The target is thiol reductase thioredoxin from Sneathia.

Target sequence: MTNYEEYLKFGSDSDKEKQVQMLKEINISSKYTDIIKSISSEKNLLIFAEPFCPDCRILVAIVERIRALNPNGINVEYLSREKNFGKLNMLSSDNRIPCVFRVDGIKIKKILEEYPSELEVTDEVKKEYREGKYTDLIIKVLLNALKSE

Starting binder sequence: MRRLTRSQRRRVRRVVRRALRELPPDAPNDGRVIDFETFDLERRSNQDLIDLAEIQLEFAGPKLRRILNRIADVVRSN

The two are predicted to dock like this:
Amino acid sequence: MTNYEEYLKFGSDSDKEKQVQMLKEINISSKYTDIIKSISSEKNLLIFAEPFCPDCRILVAIVERIRALNPNGINVEYLSREKNFGKLNMLSSDNRIPCVFRVDGIKIKKILEEYPSELEVTDEVKKEYREGKYTDLIIKVLLNALKSE
Amino acid sequence: MRRLTRSQRRRVRRVVRRALRELPPDAPNDGRVIDFETFDLERRSNQDLIDLAEIQLEFAGPKLRRILNRIADVVRSN
Repeated sequence: MTNYEEYLKFGSDSDKEKQVQMLKEINISSKYTDIIKSISSEKNLLIFAEPFCPDCRILVAIVERIRALNPNGINVEYLSREKNFGKLNMLSSDNRIPCVFRVDGIKIKKILEEYPSELEVTDEVKKEYREGKYTDLIIKVLLNALKSE
Repeated sequence: MRRLTRSQRRRVRRVVRRALRELPPDAPNDGRVIDFETFDLERRSNQDLIDLAEIQLEFAGPKLRRILNRIADVVRSN
């Protein structure tokens, strides 16, 4: 299983530094802590992402903060688009990253393709997204997927 | 790009149906679910099917692993 430390190797040293800085800077409201810790059965996420991608850096930072609060309940595997294009092409609509899937037995469920589906994506929304302004929306999308049976 | 024969597709579907009977009931399919039951076996390449099994095997317990390996064996025998 490819973890966060292996994910950091998908990009350059500069990309890794940006990802590590984003993980330090991302602010997760404490109101989610009890909900995250309450996820009681193992939940498995498959994430296509690369550190060069600013949108991926936001998502991965949030995922790693959530996983750290419930490491026994939440498993995450990271796949690069570059080396896993066949798998991404099979599962995604348009081969864009980041993508999040929940793997539950023989079922794979689409959670997020590039941006939360609630967003009307414009150039301004993309800019705000990369600044971390949609962190709560991303958390809610992920928690809805992780609390589901 | 190699694909399963009609007989092999029938065998895969049988293995999947047996597995589903042995697993907890599924959540309703809302159009976002990808699995061997909903996969278009007529249009998917053998590599797609191996890729799907590999993804599921990363997270599978012993029982599901045996089922997924059986599916992969059918695909690889093609």

Every structure and binding outcome here comes from computation, not from experiment.

Mutant 1 carries L20K, D51V, L52Y and E58N, and the modelled interaction gets much weaker. In the starting binder, L20 touches target I106, D51 lies against K87 and M90, and L52 rests on M90 and I108. Removing E58's charge beside target E77 looks helpful, but a charged residue at 20 or a bulky one at 52 may outweigh that. No reliable pose emerges, so the starting design remains the baseline.

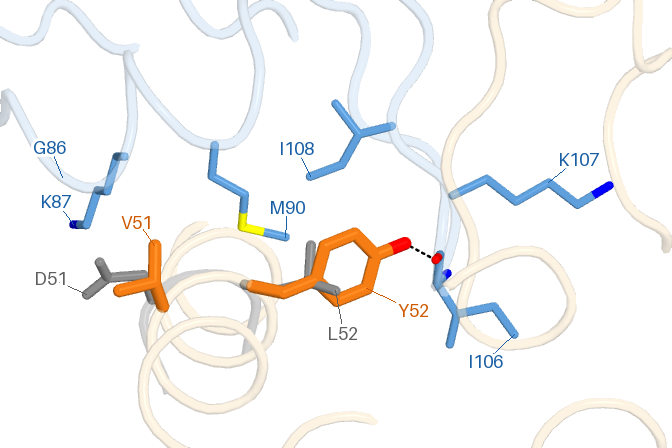
L52Y and D51V near target K87, M90 and I108, with old side chains gray, new ones orange and target residues blue. Each close-up shows one of several predicted models, with close polar atoms joined by dashes; the text counts only contacts that most of the models share.

Mutant 2 combines V33F, I34W, E58W and F59Y, which greatly weaken the modelled interaction. Baseline V33 touches target K107, I34 meets L91 and hydrogen-bonds backbone to backbone with I108, and F59 covers M1, N44 and V103. Every substitution adds bulk, so crowding is plausible, though the placement is too uncertain to show it.

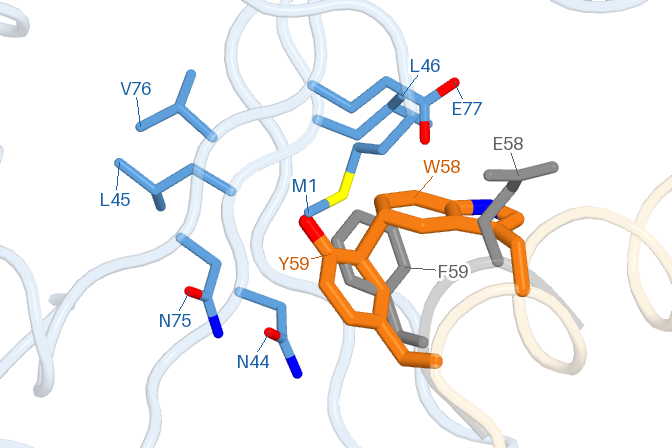
F59Y and E58W near target N44, L46 and E77.

With F39L, D48H, Q56L and F59L, mutant 3 has a far weaker modelled interaction and no dependable pose. Leucine cannot reproduce the hydrogen bond from Q56 to the backbone of target I106. It also offers less surface than F39 against M90 or F59 against V103. D48 only grazes M90 in the baseline.

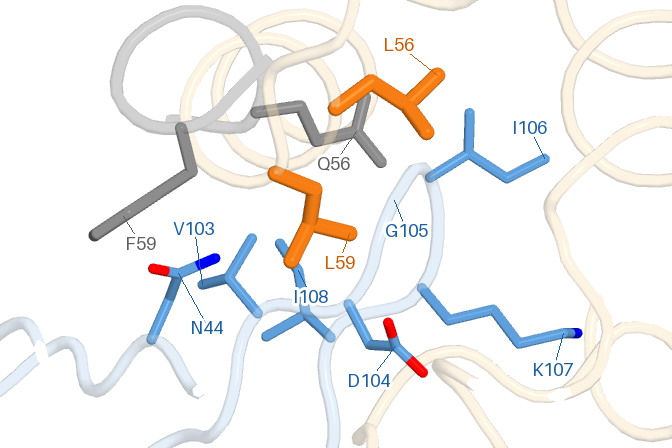
F59L and Q56L, overlaid on the baseline pose, near target N44, V103 and I106.

Mutant 4 introduces R32E, L52F, Q56G and V75I. The modelled interaction weakens sharply. Baseline R32 bonds to target K110 through the backbone, and V75 has no lasting contact. Without a trustworthy pose, the suspects include a larger side chain against target M90 and I108, and a glycine that may loosen the binder's third helix.

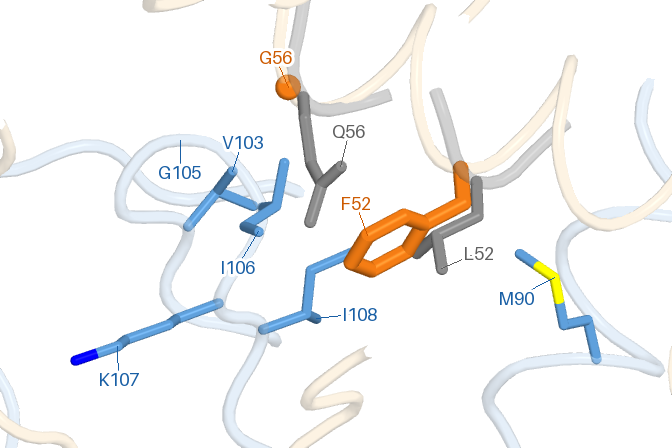
L52F and Q56G near target M90, I106 and I108.

D26Y, Q56E and F59Y make the modelled interaction of mutant 5 much weaker. Tyrosine cannot keep D26's salt bridge to target K107, and glutamate lacks the amide that Q56 can donate to the I106 backbone. F59Y also adds a hydroxyl to the ring beside V103. Any of these could explain why no convincing complex forms.

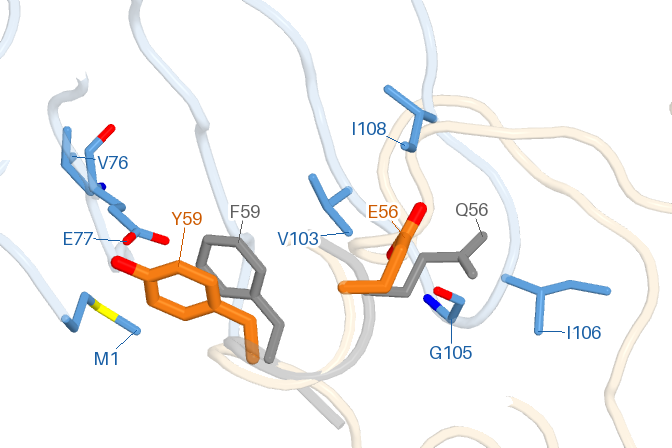
F59Y and Q56E, overlaid on the baseline pose, near target E77, V103 and I106.

In mutant 6, D35K, D48L and I55Q bring a steep drop in the strength of the modelled interaction. D35K turns the salt-bridge partner of target K107 into a like charge. I55Q puts a polar amide where isoleucine nestles among target L46, K87, L91 and I108. Both look costly, though the binder cannot be placed reliably.

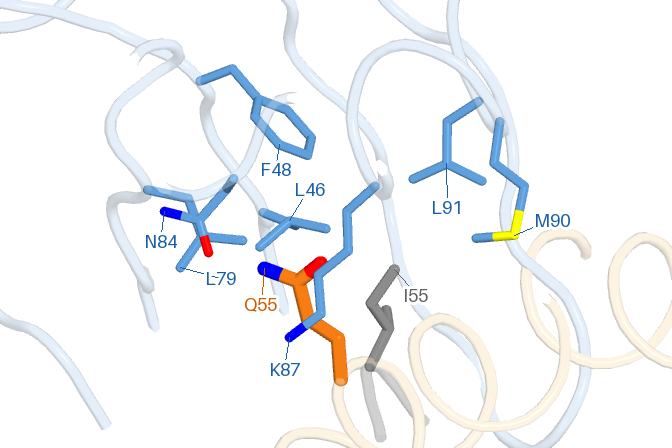
I55Q, overlaid on the baseline pose, near target L46, K87 and L91.

Mutant 7 has L20I, D51N and I55E, and its modelled interaction is far weaker. The substitutions beside target I106 and K87, at 20 and 51, roughly preserve size. I55E is the likelier problem, since burying a carboxylate among hydrophobic side chains means stripping away its water. There is no firm pose to confirm this.

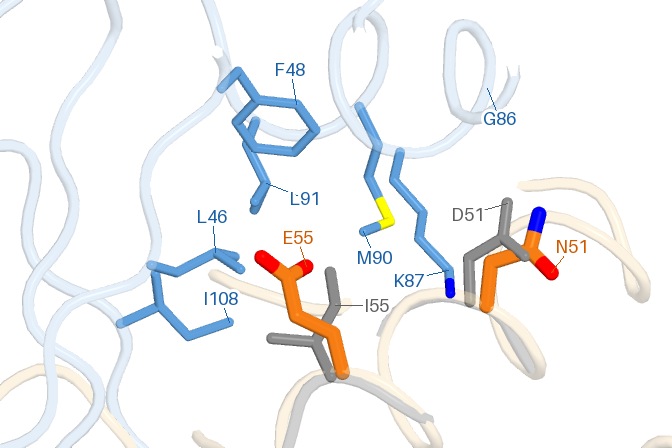
I55E and D51N, overlaid on the baseline pose, near target L46, K87 and L91.

For mutant 8, with I55V, Q56L and E58H, the modelled interaction gets much weaker. Valine may underfill the space between target L46 and I108, while leucine gives up the hydrogen bond to I106. Removing the acid near target E77 does not rescue the pose, and the baseline is still the starting design.

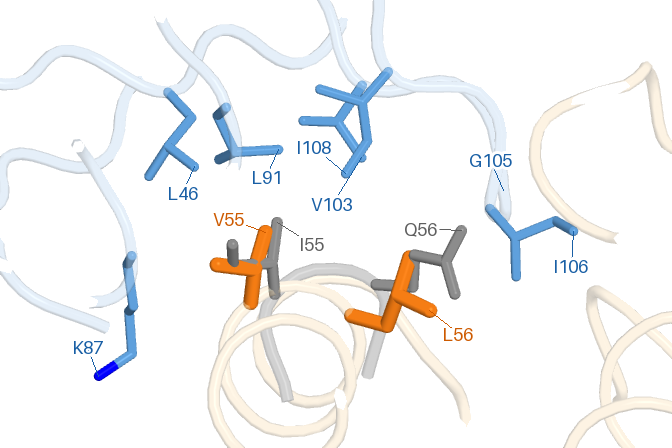
I55V and Q56L near target L46, I106 and I108.

Mutant 9 carries F36W, E37M and E58F, and the modelled interaction gets much stronger. F58 lies against target L46, E77 and L79, replacing a repulsive charge with a nonpolar ring. W36 rests on target I106, which F36 only brushed, while position 37 has no stable contact before or after.

The binder also shifts. Its D51 gains a salt bridge to target K87, E54 leans on that same lysine, and F39 reaches I106. Meanwhile L20 leaves I106 and D26 loses its salt bridge to K107. Better hydrophobic coverage probably helps, but no substitution is tested alone, and the earlier replacements of E58 show that losing the charge is no guarantee. All three substitutions enter the baseline.

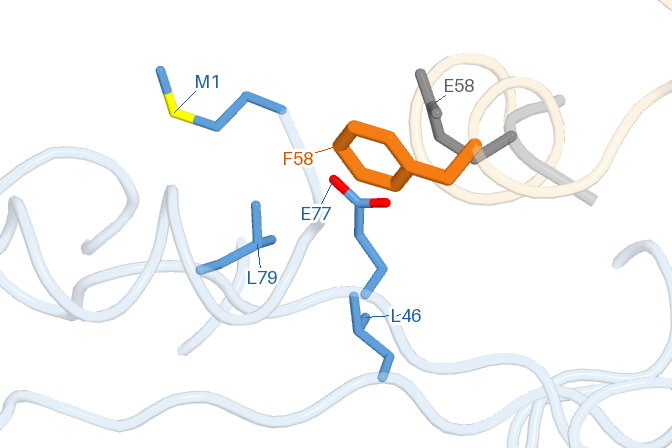
E58F beside target L46, E77 and L79.

Mutant 10 adds D51R, I55V and F59M, leaving a far weaker modelled interaction with no credible pose. Arginine would face target K87 with a like charge where D51 forms a salt bridge. Valine shortens the side chain against L46, V103 and I108, and methionine removes the ring now lying on N44, N75, E77 and V103. Mutant 9 stays the baseline.

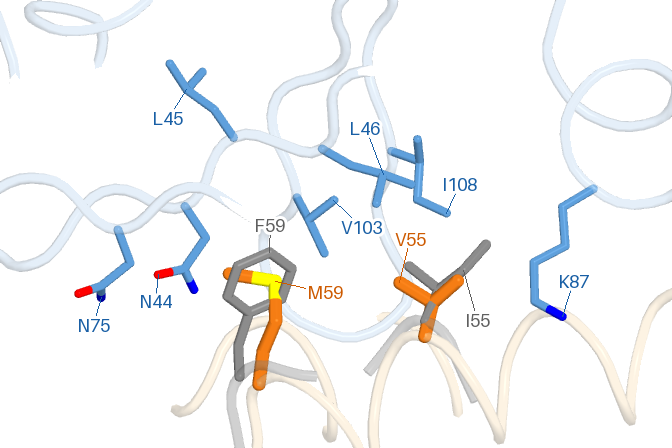
F59M and I55V, overlaid on the baseline pose, near target N44, L46 and V103.

D35E, L52H, Q56A and I71V, in mutant 11, strengthen the modelled interaction. L52 lay on target M90 and I106, whereas H52 hydrogen-bonds to the I106 backbone and touches I108. Q56 rested only on G105 in the shifted pose, and the smaller A56 sits against I106. Histidine may thus supply the kind of backbone bond that Q56 originally made.

Elsewhere, binder I55 gains target L91 and L64 gains G105, while F39 leaves I106. E35 loses the contacts D35 had with I106 and K107, including the salt bridge, and position 71 stays out of steady contact. The credit belongs to the set, which becomes the baseline.

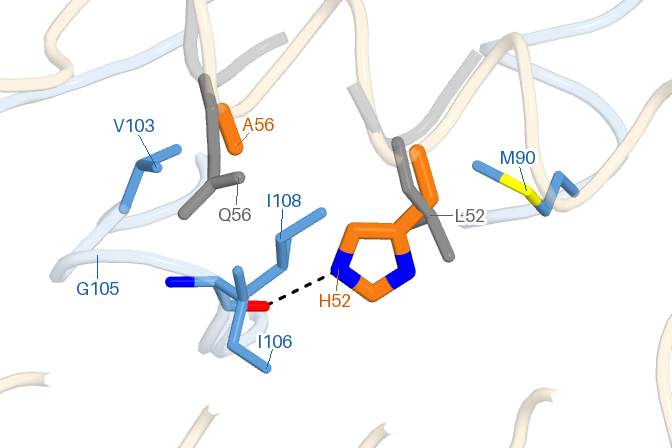
L52H and Q56A near target G105, I106 and I108.

Mutant 12 brings D48M, D51Q, E54Y and F58H, and the modelled interaction becomes much weaker. Baseline D51 and E54 both form salt bridges with target K87, which neither replacement can do. D48M alters a contact with M90, and H58 is more polar than the ring covering L46 and L79. The losses may add up, as no reliable pose remains.

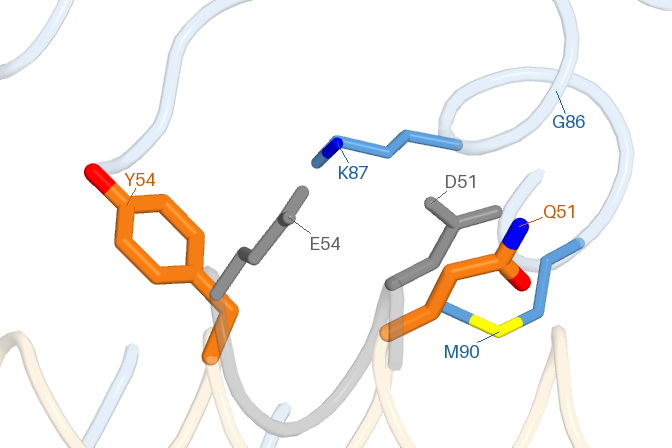
D51Q and E54Y, overlaid on the baseline pose, near target K87 and M90.

The modelled interaction of mutant 13, with R2S, Q8E and I67V, is far weaker. None of these binder positions steadily touches the target, so the contacts do not explain the result.

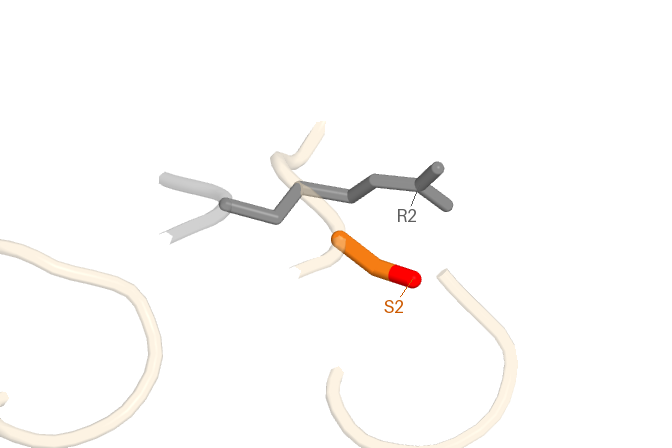
R2S, overlaid on the baseline pose, with no target residue close enough to draw.

Mutant 14 pairs R2S and I67V with V15I, and the modelled interaction is again much weaker. These positions also lack lasting target contacts. The two shared substitutions might disturb the binder's own fold, but that is only a guess.

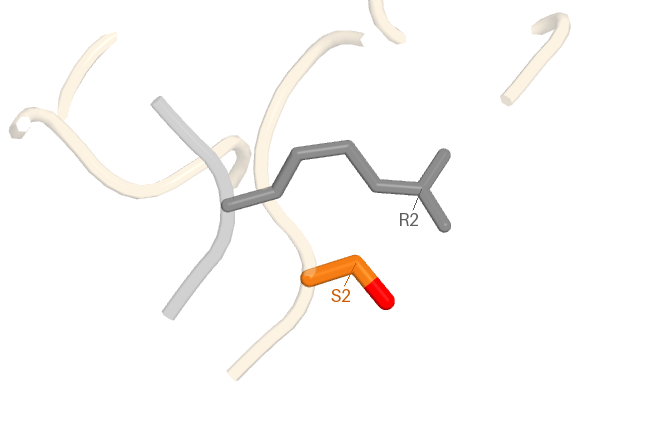
R2S, with no target residue near enough to appear.

With I55L, F59L and L64R, mutant 15 weakens the modelled interaction greatly. Leucine is as hydrophobic as I55 but branches differently, which may matter among target L46, L91, V103 and I108. F59L removes the ring on V103, and L64R brings a long, charged side chain to the contact with G105. The pose is too uncertain to separate these effects.

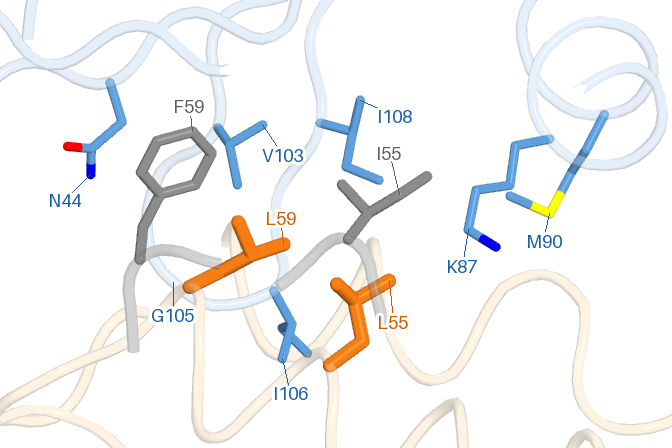
I55L and F59L, overlaid on the baseline pose, near target N44, V103 and I108.

Mutant 16 carries R32E, D48Y and I55Y. Its modelled interaction is far weaker and its placement unreliable. Baseline R32 now forms a salt bridge and a hydrogen bond with target D104, the latter to its backbone, and lies along I106 and K107. Glutamate would likely repel D104, and tyrosine may be too large for the hollow I55 fills. D48Y also adds bulk beside target M90.

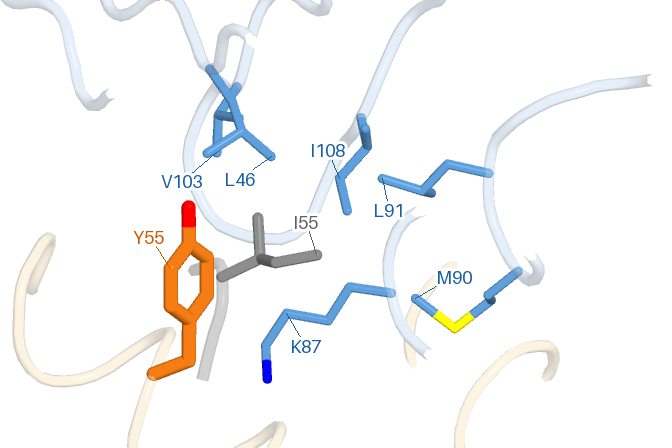
I55Y, overlaid on the baseline pose, among target L46, L91, V103 and I108.

R32D, D48M, I55Y and F58K give mutant 17 a much weaker modelled interaction. It repeats the acid near target D104 and the oversized residue at 55, and no dependable pose results. Lysine at 58 could in principle pair with target E77, but it sacrifices the ring against L46 and L79.

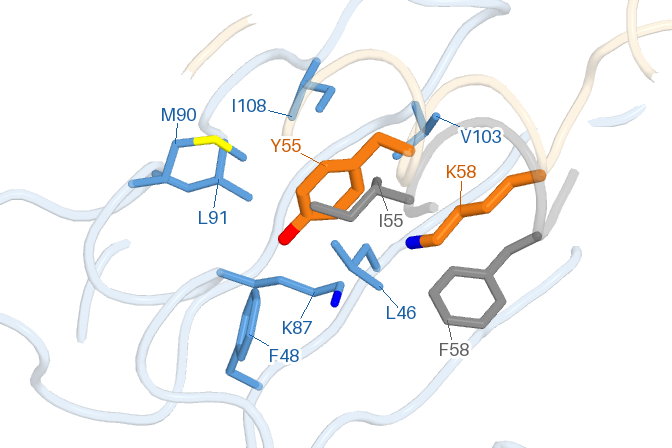
I55Y and F58K, overlaid on the baseline pose, near target L46, L91 and V103.

In mutant 18, R32N, E35D and H52L make the modelled interaction weaker. N32 touches target K109 but loses arginine's bonds to D104. L52 returns to M90 and gives up the hydrogen bond to the I106 backbone, while D35 touches K107. As the pose shifts, binder L20, D30 and I34 regain their original contacts with target I106, K109 and the I108 backbone, and D51 leaves M90. These gains apparently do not offset the losses, and the baseline holds.

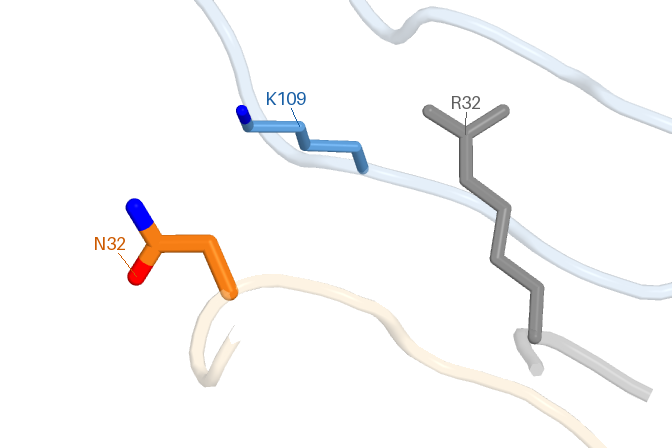
R32N beside target K109, with the old binder overlaid on the new pose.

The best design is mutant 11, carrying D35E, F36W, E37M, L52H, Q56A, E58F and I71V. Its predicted interface is confident, and its modelled interaction is much stronger than that of the starting binder.

Final binder sequence: MRRLTRSQRRRVRRVVRRALRELPPDAPNDGRVIEWMTFDLERRSNQDLIDHAEIALFFAGPKLRRILNRVADVVRSN

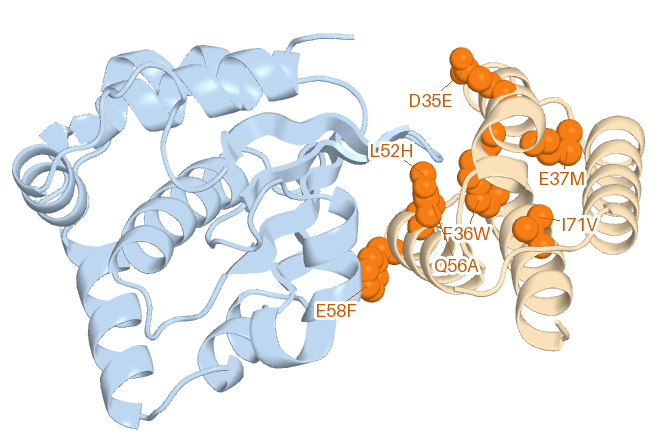
The final complex, with the target pale blue, the binder pale orange and side chains that differ from the start as orange spheres.

The predictions favor a hydrophobic center on the binder's third helix, with I55 among target L46, L91, V103 and I108, F58 over L46 and L79, and F59 against N44 and V103. Along the target's 104–108 stretch, they favor R32 paired with D104, L64 on G105, W36 and a small A56 against I106, and H52 bonded to the I106 backbone. Binder acids at 51 and 54 complement target K87, with D48 resting on M90.

They disfavor sets that change the size, shape or polarity of I55, replace F59, put an acid at 32 or strip the acids facing K87. Even substitutions away from the interface can be costly. Because every mutant changes several residues, these preferences are inferences from combinations.